Biochemist: The target is a WYL domain-containing protein from Gammaproteobacteria.

Its sequence is: MVRALRQQQRLEVDYLGVTNPSREGRVIVPTRFVKTAQRWHLRAWCEQSQGYRDFVLSRFRGEPDLLGRPLTPLPEDIAWHTHITLCIRPDPRLSPAQQAALAADYGMANGELLLPSRAALANYLLLDMHIHTKMLDGNPAAQQLILANIDEVKPWLFGG

The starting minibinder is: MKSYDEYTEEELYKMFKKEADEFLKNFSDSGLKFLLFLAELVPDEEDLITYFMYKFLIEALEKR

Modelled complex:
Amino acid sequence: MVRALRQQQRLEVDYLGVTNPSREGRVIVPTRFVKTAQRWHLRAWCEQSQGYRDFVLSRFRGEPDLLGRPLTPLPEDIAWHTHITLCIRPDPRLSPAQQAALAADYGMANGELLLPSRAALANYLLLDMHIHTKMLDGNPAAQQLILANIDEVKPWLFGG
Amino acid sequence: MKSYDEYTEEELYKMFKKEADEFLKNFSDSGLKFLLFLAELVPDEEDLITYFMYKFLIEALEKR
Repeated sequence: MVRALRQQQRLEVDYLGVTNPSREGRVIVPTRFVKTAQRWHLRAWCEQSQGYRDFVLSRFRGEPDLLGRPLTPLPEDIAWHTHITLCIRPDPRLSPAQQAALAADYGMANGELLLPSRAALANYLLLDMHIHTKMLDGNPAAQQLILANIDEVKPWLFGG
Repeated sequence: MKSYDEYTEEELYKMFKKEADEFLKNFSDSGLKFLLFLAELVPDEEDLITYFMYKFLIEALEKR
């Protein structure tokens, strides 16, 4: 099959930044597509940042340039190949009735929801559920849910 | 909220096909060709999302 013969390629692309919407030239090595609740992304090794990043597909501009194969093997995408479990509970500051309603909405057994995830995708799942990991004391009415095992998950959230 | 592991591959295809068609319809022909170019650079892995996107791009271009 033609895809089975593909090899990693360095690619120069223009990418439109959101915070400062000017084109930014980048050299990337594409590895896979990623679907989140909001967007489709290209996950690629980024030479400028020396790490794997998710690029929103609609933000690429211009004509790409192939630059050849990487001179050295890419590092393993540890966050992609690491699987973790997100332990989600209703915010305990909510009333018992509110907690029960949320537990029912999410089908929580024993008052919690256990979500397996790739470490690379955990931040997207938390954002989709409106769980704020940077403000541990956030407004319970706005957040509704908490990440009960943040110490296990937090090392994977720095990029988000 | 239901985990993707709780769906069959056919159910996932149908779910993602609908979302992909809505997403891809807003791209120009050259935009879709660029995305297909990216999909052809991606290593052949057993990742369903990557496999589905490649199929969806082929299908979208065939409609044009």

All structures and effects on binding here are computed predictions, untested by experiment.

What happens with M to W at position 1, E to Q at position 40 and L to D at position 41 of the binder?

Structural biologist: That design ranks far lower than the start and cannot be placed reliably on the target. Binder M1 and E40 make only glancing contact, but L41 rests on target Q9, L11 and L66. A charge beside those leucines is plausibly costly, though the mutations aren't separated.

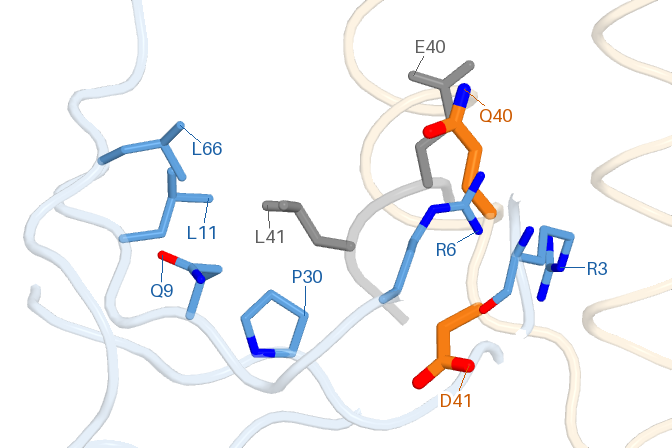
L to D at position 41 and E to Q at position 40, overlaid on the earlier pose near target R6, L11 and L66, with old side chains gray, new ones orange and target residues blue. Dashes in these pictures mark polar contacts in a single prediction; the discussion ignores those that don't recur across predictions.

Biochemist: How about E to Y at position 19, A to V at position 39 and D to A at position 44?

Structural biologist: Predicted binding is much weaker. Binder Y19 still meets target K35 but cannot form glutamate's salt bridge, and binder E45 loses its bridge to target R32. Position 39 stays against target F33, while 44 has no stable partner either way. The lost charge pairs may contribute.

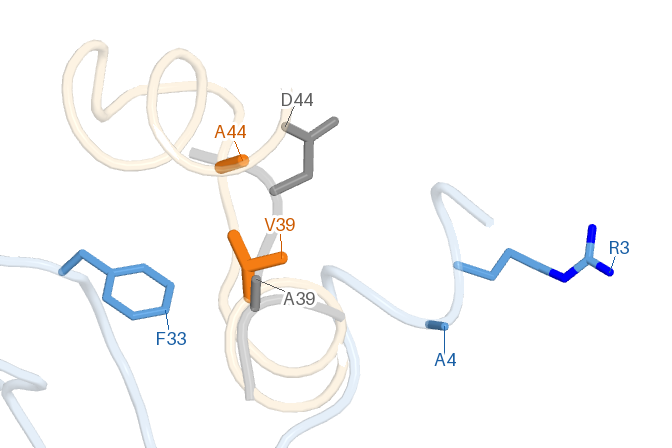
A to V at position 39 and D to A at position 44, with target R3, A4 and F33.

Biochemist: And D to S at position 47 alone?

Structural biologist: It ranks lower. This loop aspartate grazes target F33 and W80, and serine grazes only F33. Some contacts appear elsewhere, but the bridge from binder E45 to target R32 disappears, perhaps outweighing them.

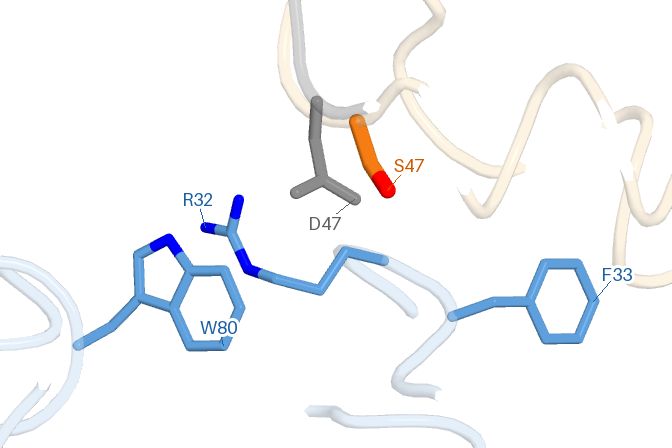
D to S at position 47, with target R32, F33 and W80.

Biochemist: What about F to I at position 34, A to L at position 39 and E to K at position 40?

Structural biologist: This ranks far lower. Binder F34 spans target F60 and P64, whereas isoleucine keeps only P64. Position 39 still meets target F33 and 40 stays marginal, but binder L38, L41 and P43 each lose a contact, suggesting a looser fit along the second helix.

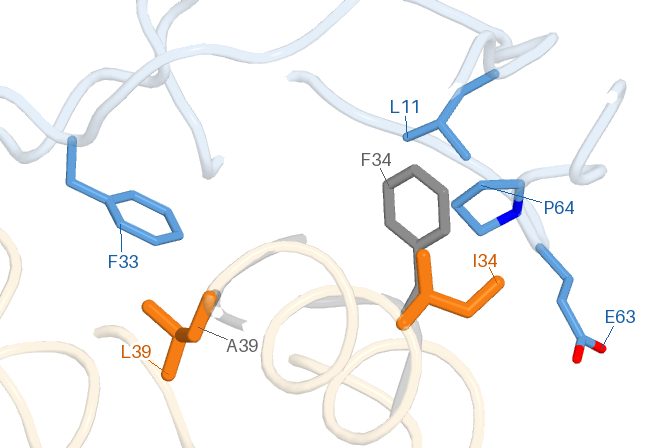
F to I at position 34 and A to L at position 39, near target F33 and P64, with the old binder overlaid on the new pose.

Biochemist: What does D to F at position 47 do?

Structural biologist: It makes predicted binding much weaker. The ring settles against target W80, which aspartate only brushes, so the contacts don't explain the drop.

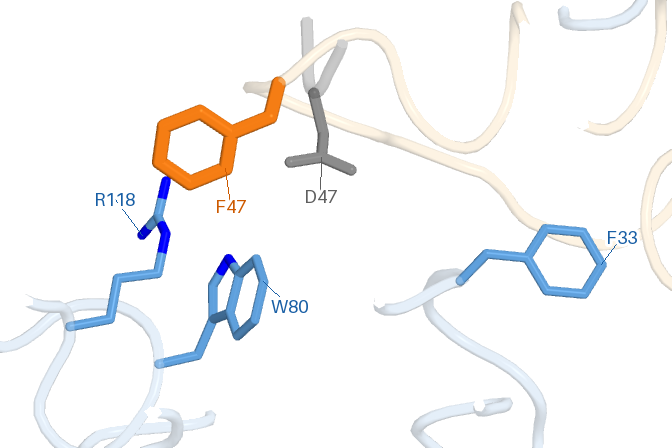
D to F at position 47, with target F33, W80 and R118.

Biochemist: And F to Y at position 34?

Structural biologist: That ranks higher and becomes the current lead. Tyrosine keeps the ring against target F60 and P64. Elsewhere, binder A20 meets target W40, and binder L41 gains contact with target R6 and a backbone hydrogen bond to Q8. The added hydroxyl may subtly change how the binder sits.

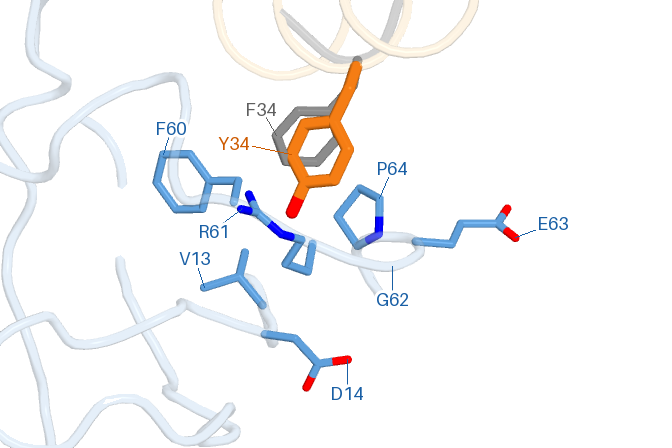
F to Y at position 34, with target F60, R61 and P64.

Biochemist: How do F to P at position 27, Y to F at position 54 and F to W at position 56 fare?

Structural biologist: They rank far below the current lead, with no trustworthy placement. In the lead, binder F27 covers target L57 and S58, binder Y54 meets target R3, and binder F56 skims target W40. Proline removes an aromatic ring and constrains the loop, which could matter, but any of the three may contribute.

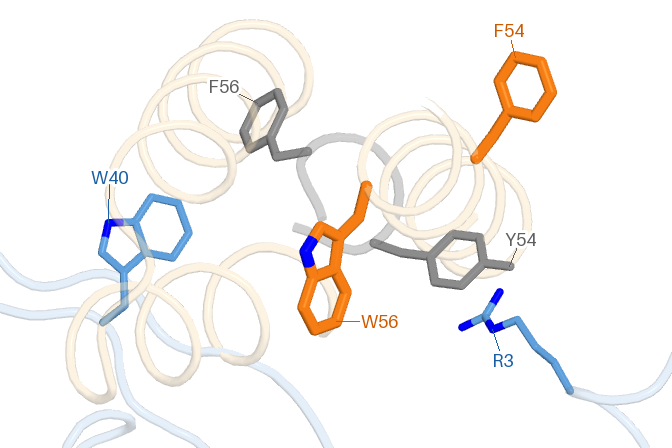
Y to F at position 54 and F to W at position 56, overlaid on the earlier pose near target R3 and W40.

Biochemist: What about L to A at position 35?

Structural biologist: Predicted binding is weaker. Leucine lies against target L57; alanine loses that contact and just grazes target F33. A methyl group is probably too short to fill this hydrophobic spot.

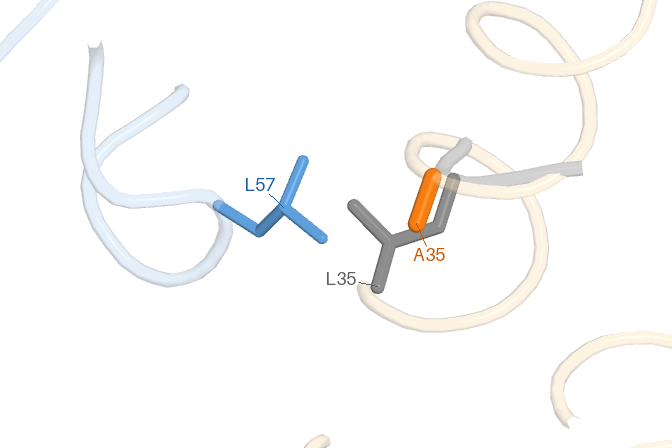
L to A at position 35, with target L57.

Biochemist: And F to L at position 16, F to L at position 23 and T to S at position 50?

Structural biologist: The design ranks higher, so all three carry forward. Binder L16 reaches target K35, where F16 has no steady contact in the previous lead. Binder L23 keeps target W40 but gives up L57. Serine preserves the hydrogen bond to target F33's backbone and also nestles against that residue. No single mutation can take the credit.

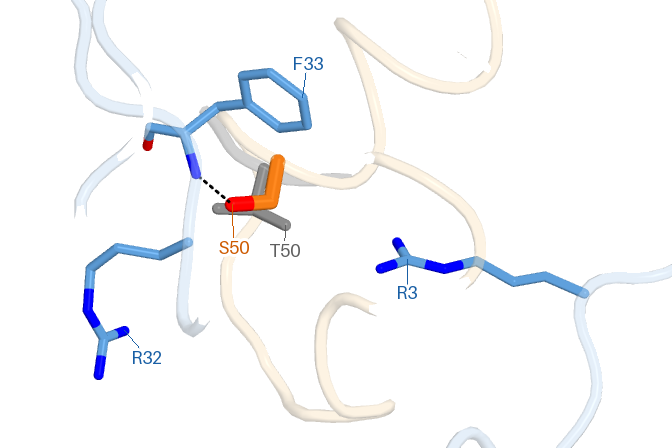
T to S at position 50, with target R3, R32 and F33.

Biochemist: What comes of L to A at position 16, Y to N at position 34 and L to F at position 41?

Structural biologist: A far lower rank, and an uncertain binding geometry. Alanine shortens the side chain touching target K35, asparagine removes the ring lying across target F60 and P64, and phenylalanine adds bulk beside target L11 and P30. Lost packing and crowding are both possible.

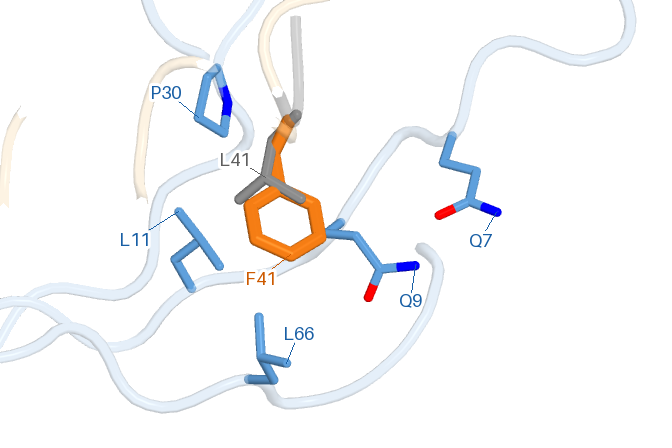
L to F at position 41, with target Q9, L11, P30 and L66.

Biochemist: How about Y to Q at position 34, F to W at position 37 and D to W at position 47?

Structural biologist: Predicted binding is far weaker, and no dependable complex emerges. The binder gives up its ring at 34 and the charge at 47, which in the current lead pairs with target R32. Tryptophan may also fit poorly where binder F37 meets target L11, P64 and L66.

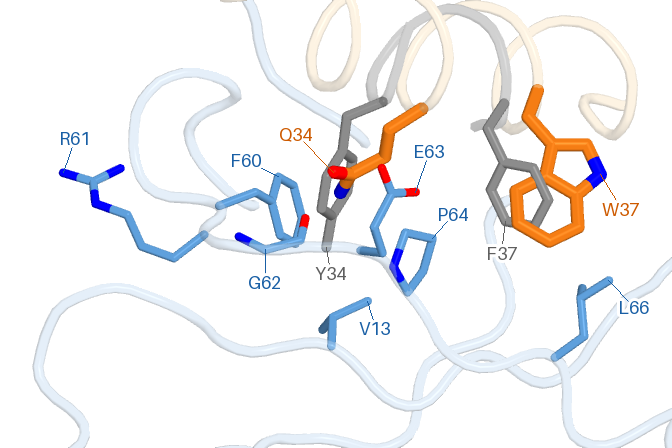
Y to Q at position 34 and F to W at position 37, with target F60, P64 and L66.

Biochemist: And A to M at position 39, I to Q at position 49 and S to M at position 50?

Structural biologist: These rank much lower. Both methionines contact target F33, but serine's hydrogen bond to its backbone is gone. Glutamine only brushes target W40, where isoleucine sits snugly. The added packing apparently fails to compensate.

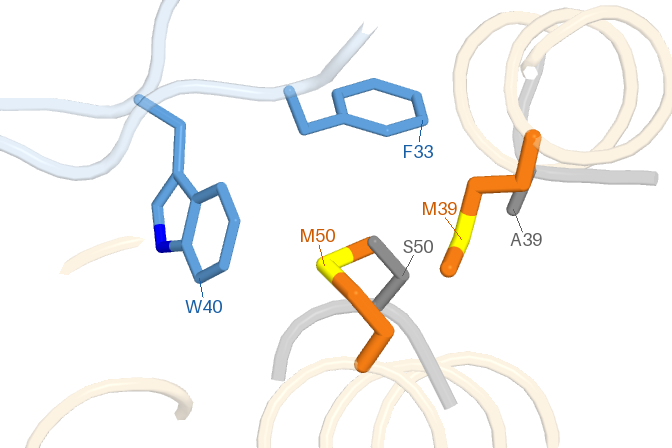
S to M at position 50 and A to M at position 39, near target F33 and W40, with the old binder overlaid on the new pose.

Biochemist: What about L to A at position 41, I to V at position 49 and Y to E at position 51?

Structural biologist: Predicted binding is stronger, making this the current lead. Alanine retains target Q9, L11 and P30 while releasing L66, and valine retains target W40. Position 51 trades packing against target R3 for a salt bridge with R6, and binder Y34 gains a hydrogen bond to target R61's backbone. Those polar contacts may explain the gain, though the mutations come together.

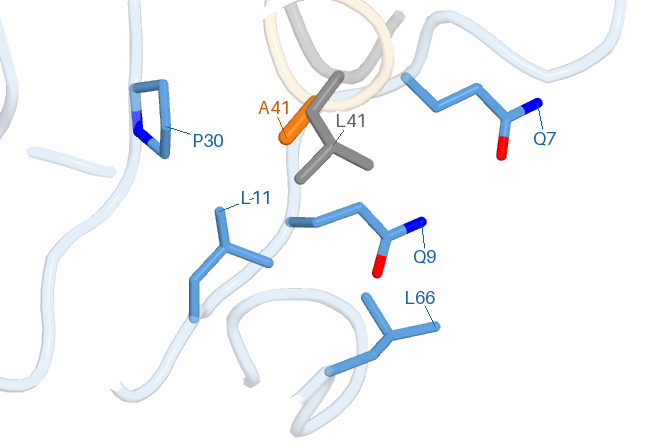
L to A at position 41, with target Q9, L11, P30 and L66.

Biochemist: How do D to E at position 5, L to F at position 38 and A to E at position 60 compare?

Structural biologist: They rank lower. Binder E5 gains a bridge to target R118, and the ring at 38 adds target L11 and V13 to leucine's partners, L42 and F60. Binder position 60 stays unengaged. However, binder A41 loses target Q9 and L11, and the bridge to target R6 breaks, so the ring may displace its neighbors.

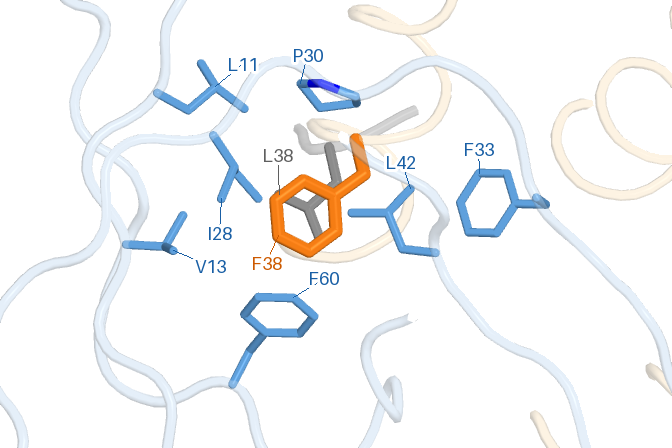
L to F at position 38, with target L11, V13, L42 and F60.

Biochemist: And L to H at position 23, F to L at position 37 and L to R at position 57?

Structural biologist: That ranks far lower, with its placement unresolved. Histidine is more polar than the leucine facing target W40, and leucine at 37 offers less surface to target L11, P64 and L66. Binder L57 has no regular target partner, so any effect there might involve the binder's fold.

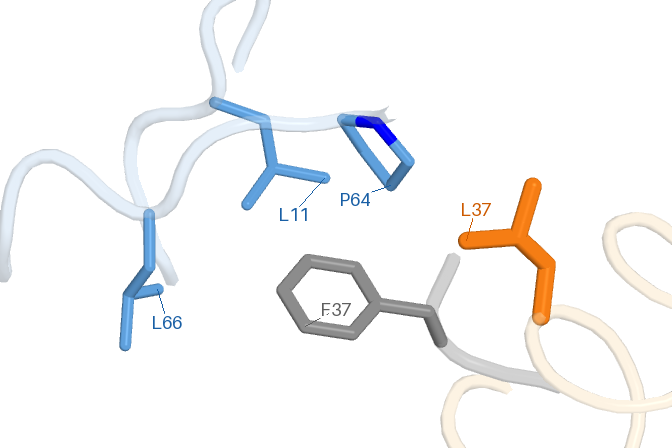
F to L at position 37, overlaid on the earlier pose near target L11, P64 and L66.

Biochemist: What happens with Y to F at position 34, F to M at position 37 and E to N at position 45?

Structural biologist: Predicted binding is essentially unchanged, and the current lead stays. Phenylalanine loses the hydrogen bond to target R61 but adds V13. Methionine keeps target P64 and L66 without L11, and asparagine lightly touches target T31 and R32. Similar hydrophobic coverage seems to suffice.

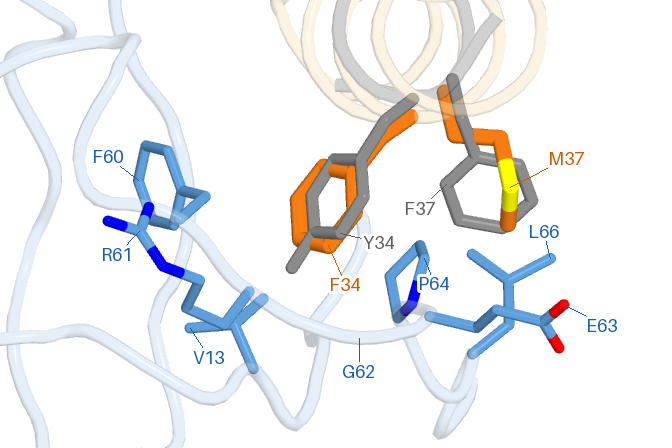
Y to F at position 34 and F to M at position 37, with target V13, R61, P64 and L66.

Biochemist: How about E to D at position 19, Y to W at position 34 and V to I at position 42?

Structural biologist: The design ranks much lower. Aspartate keeps the bridge to target K35, tryptophan bonds to the backbone of target G62 instead of R61, and isoleucine adds target P30 and R32. Yet binder A41 loses target Q9 and L11, and binder E40 replaces E51 in pairing with target R6. The larger side chains may disturb the surrounding fit.

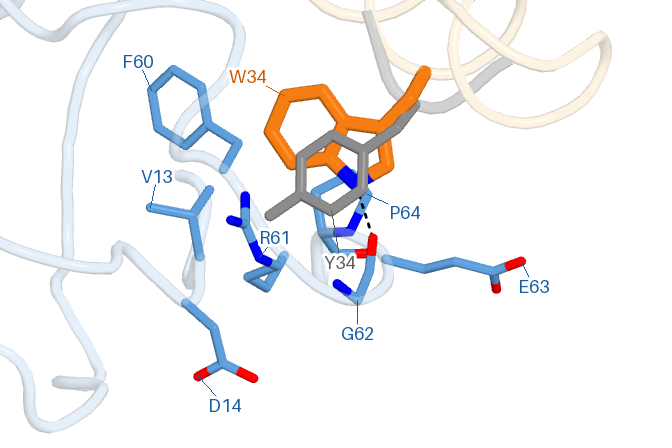
Y to W at position 34, with target F60, R61, G62 and P64.

Biochemist: And L to A at position 23, Y to I at position 34 and Y to W at position 54?

Structural biologist: Predicted binding is far weaker, and the binder shifts. Alanine still touches target W40, but isoleucine meets only target P64 and L66, losing F60 and the R61 hydrogen bond. Position 54 loses target R6. Losing these anchors may let the binder slide.

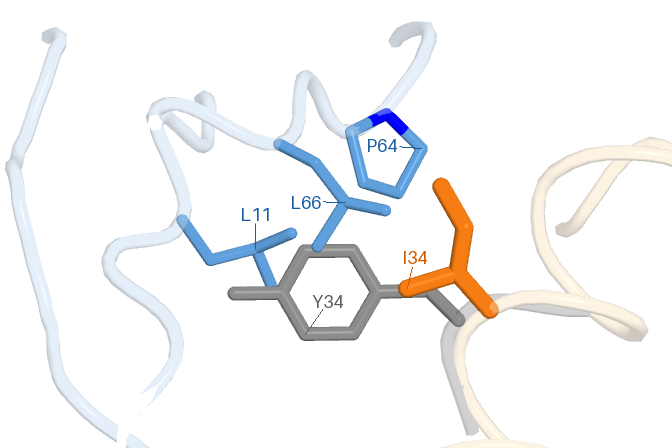
Y to I at position 34, near target L11, P64 and L66, with the old binder overlaid on the new pose.

Biochemist: Which design is best overall?

Structural biologist: The one carrying L16, L23, Y34, A41, V49, S50 and E51. It ranks far higher than the start, with a confidently predicted interface.

Its sequence is: MKSYDEYTEEELYKMLKKEADELLKNFSDSGLKYLLFLAEAVPDEEDLVSEFMYKFLIEALEKR

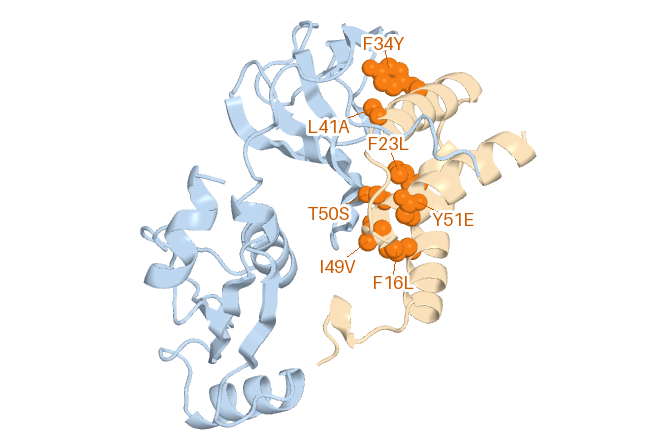
The final complex, with the target pale blue, the binder pale orange and side chains that differ from the start as orange spheres.

Biochemist: So what does this target want from a binder?

Structural biologist: The predictions favor well-fitted hydrophobic side chains. On the second helix, that means tyrosine or phenylalanine at 34 against target F60 and P64, leucine at 35 against target L57, phenylalanine or perhaps methionine at 37 against target P64 and L66, and leucine at 38 against target L42 and F60. Alanine suffices at 39 and 41. Binder L16, L23, V49 and M53 cover target W40.

They also favor a small hydroxyl side chain at 50 for target F33's backbone, and acidic residues at 19, 47 and 51 facing target K35, R32 and R6, respectively.

Single mutations argue against alanine at 35 and serine or phenylalanine at 47. Combined mutations suggest, less certainly, avoiding a nonaromatic residue or tryptophan at 34, extra bulk at 38, 39 or 50, aspartate or phenylalanine at 41, and proline at 27. Added contacts alone do not ensure stronger predicted binding.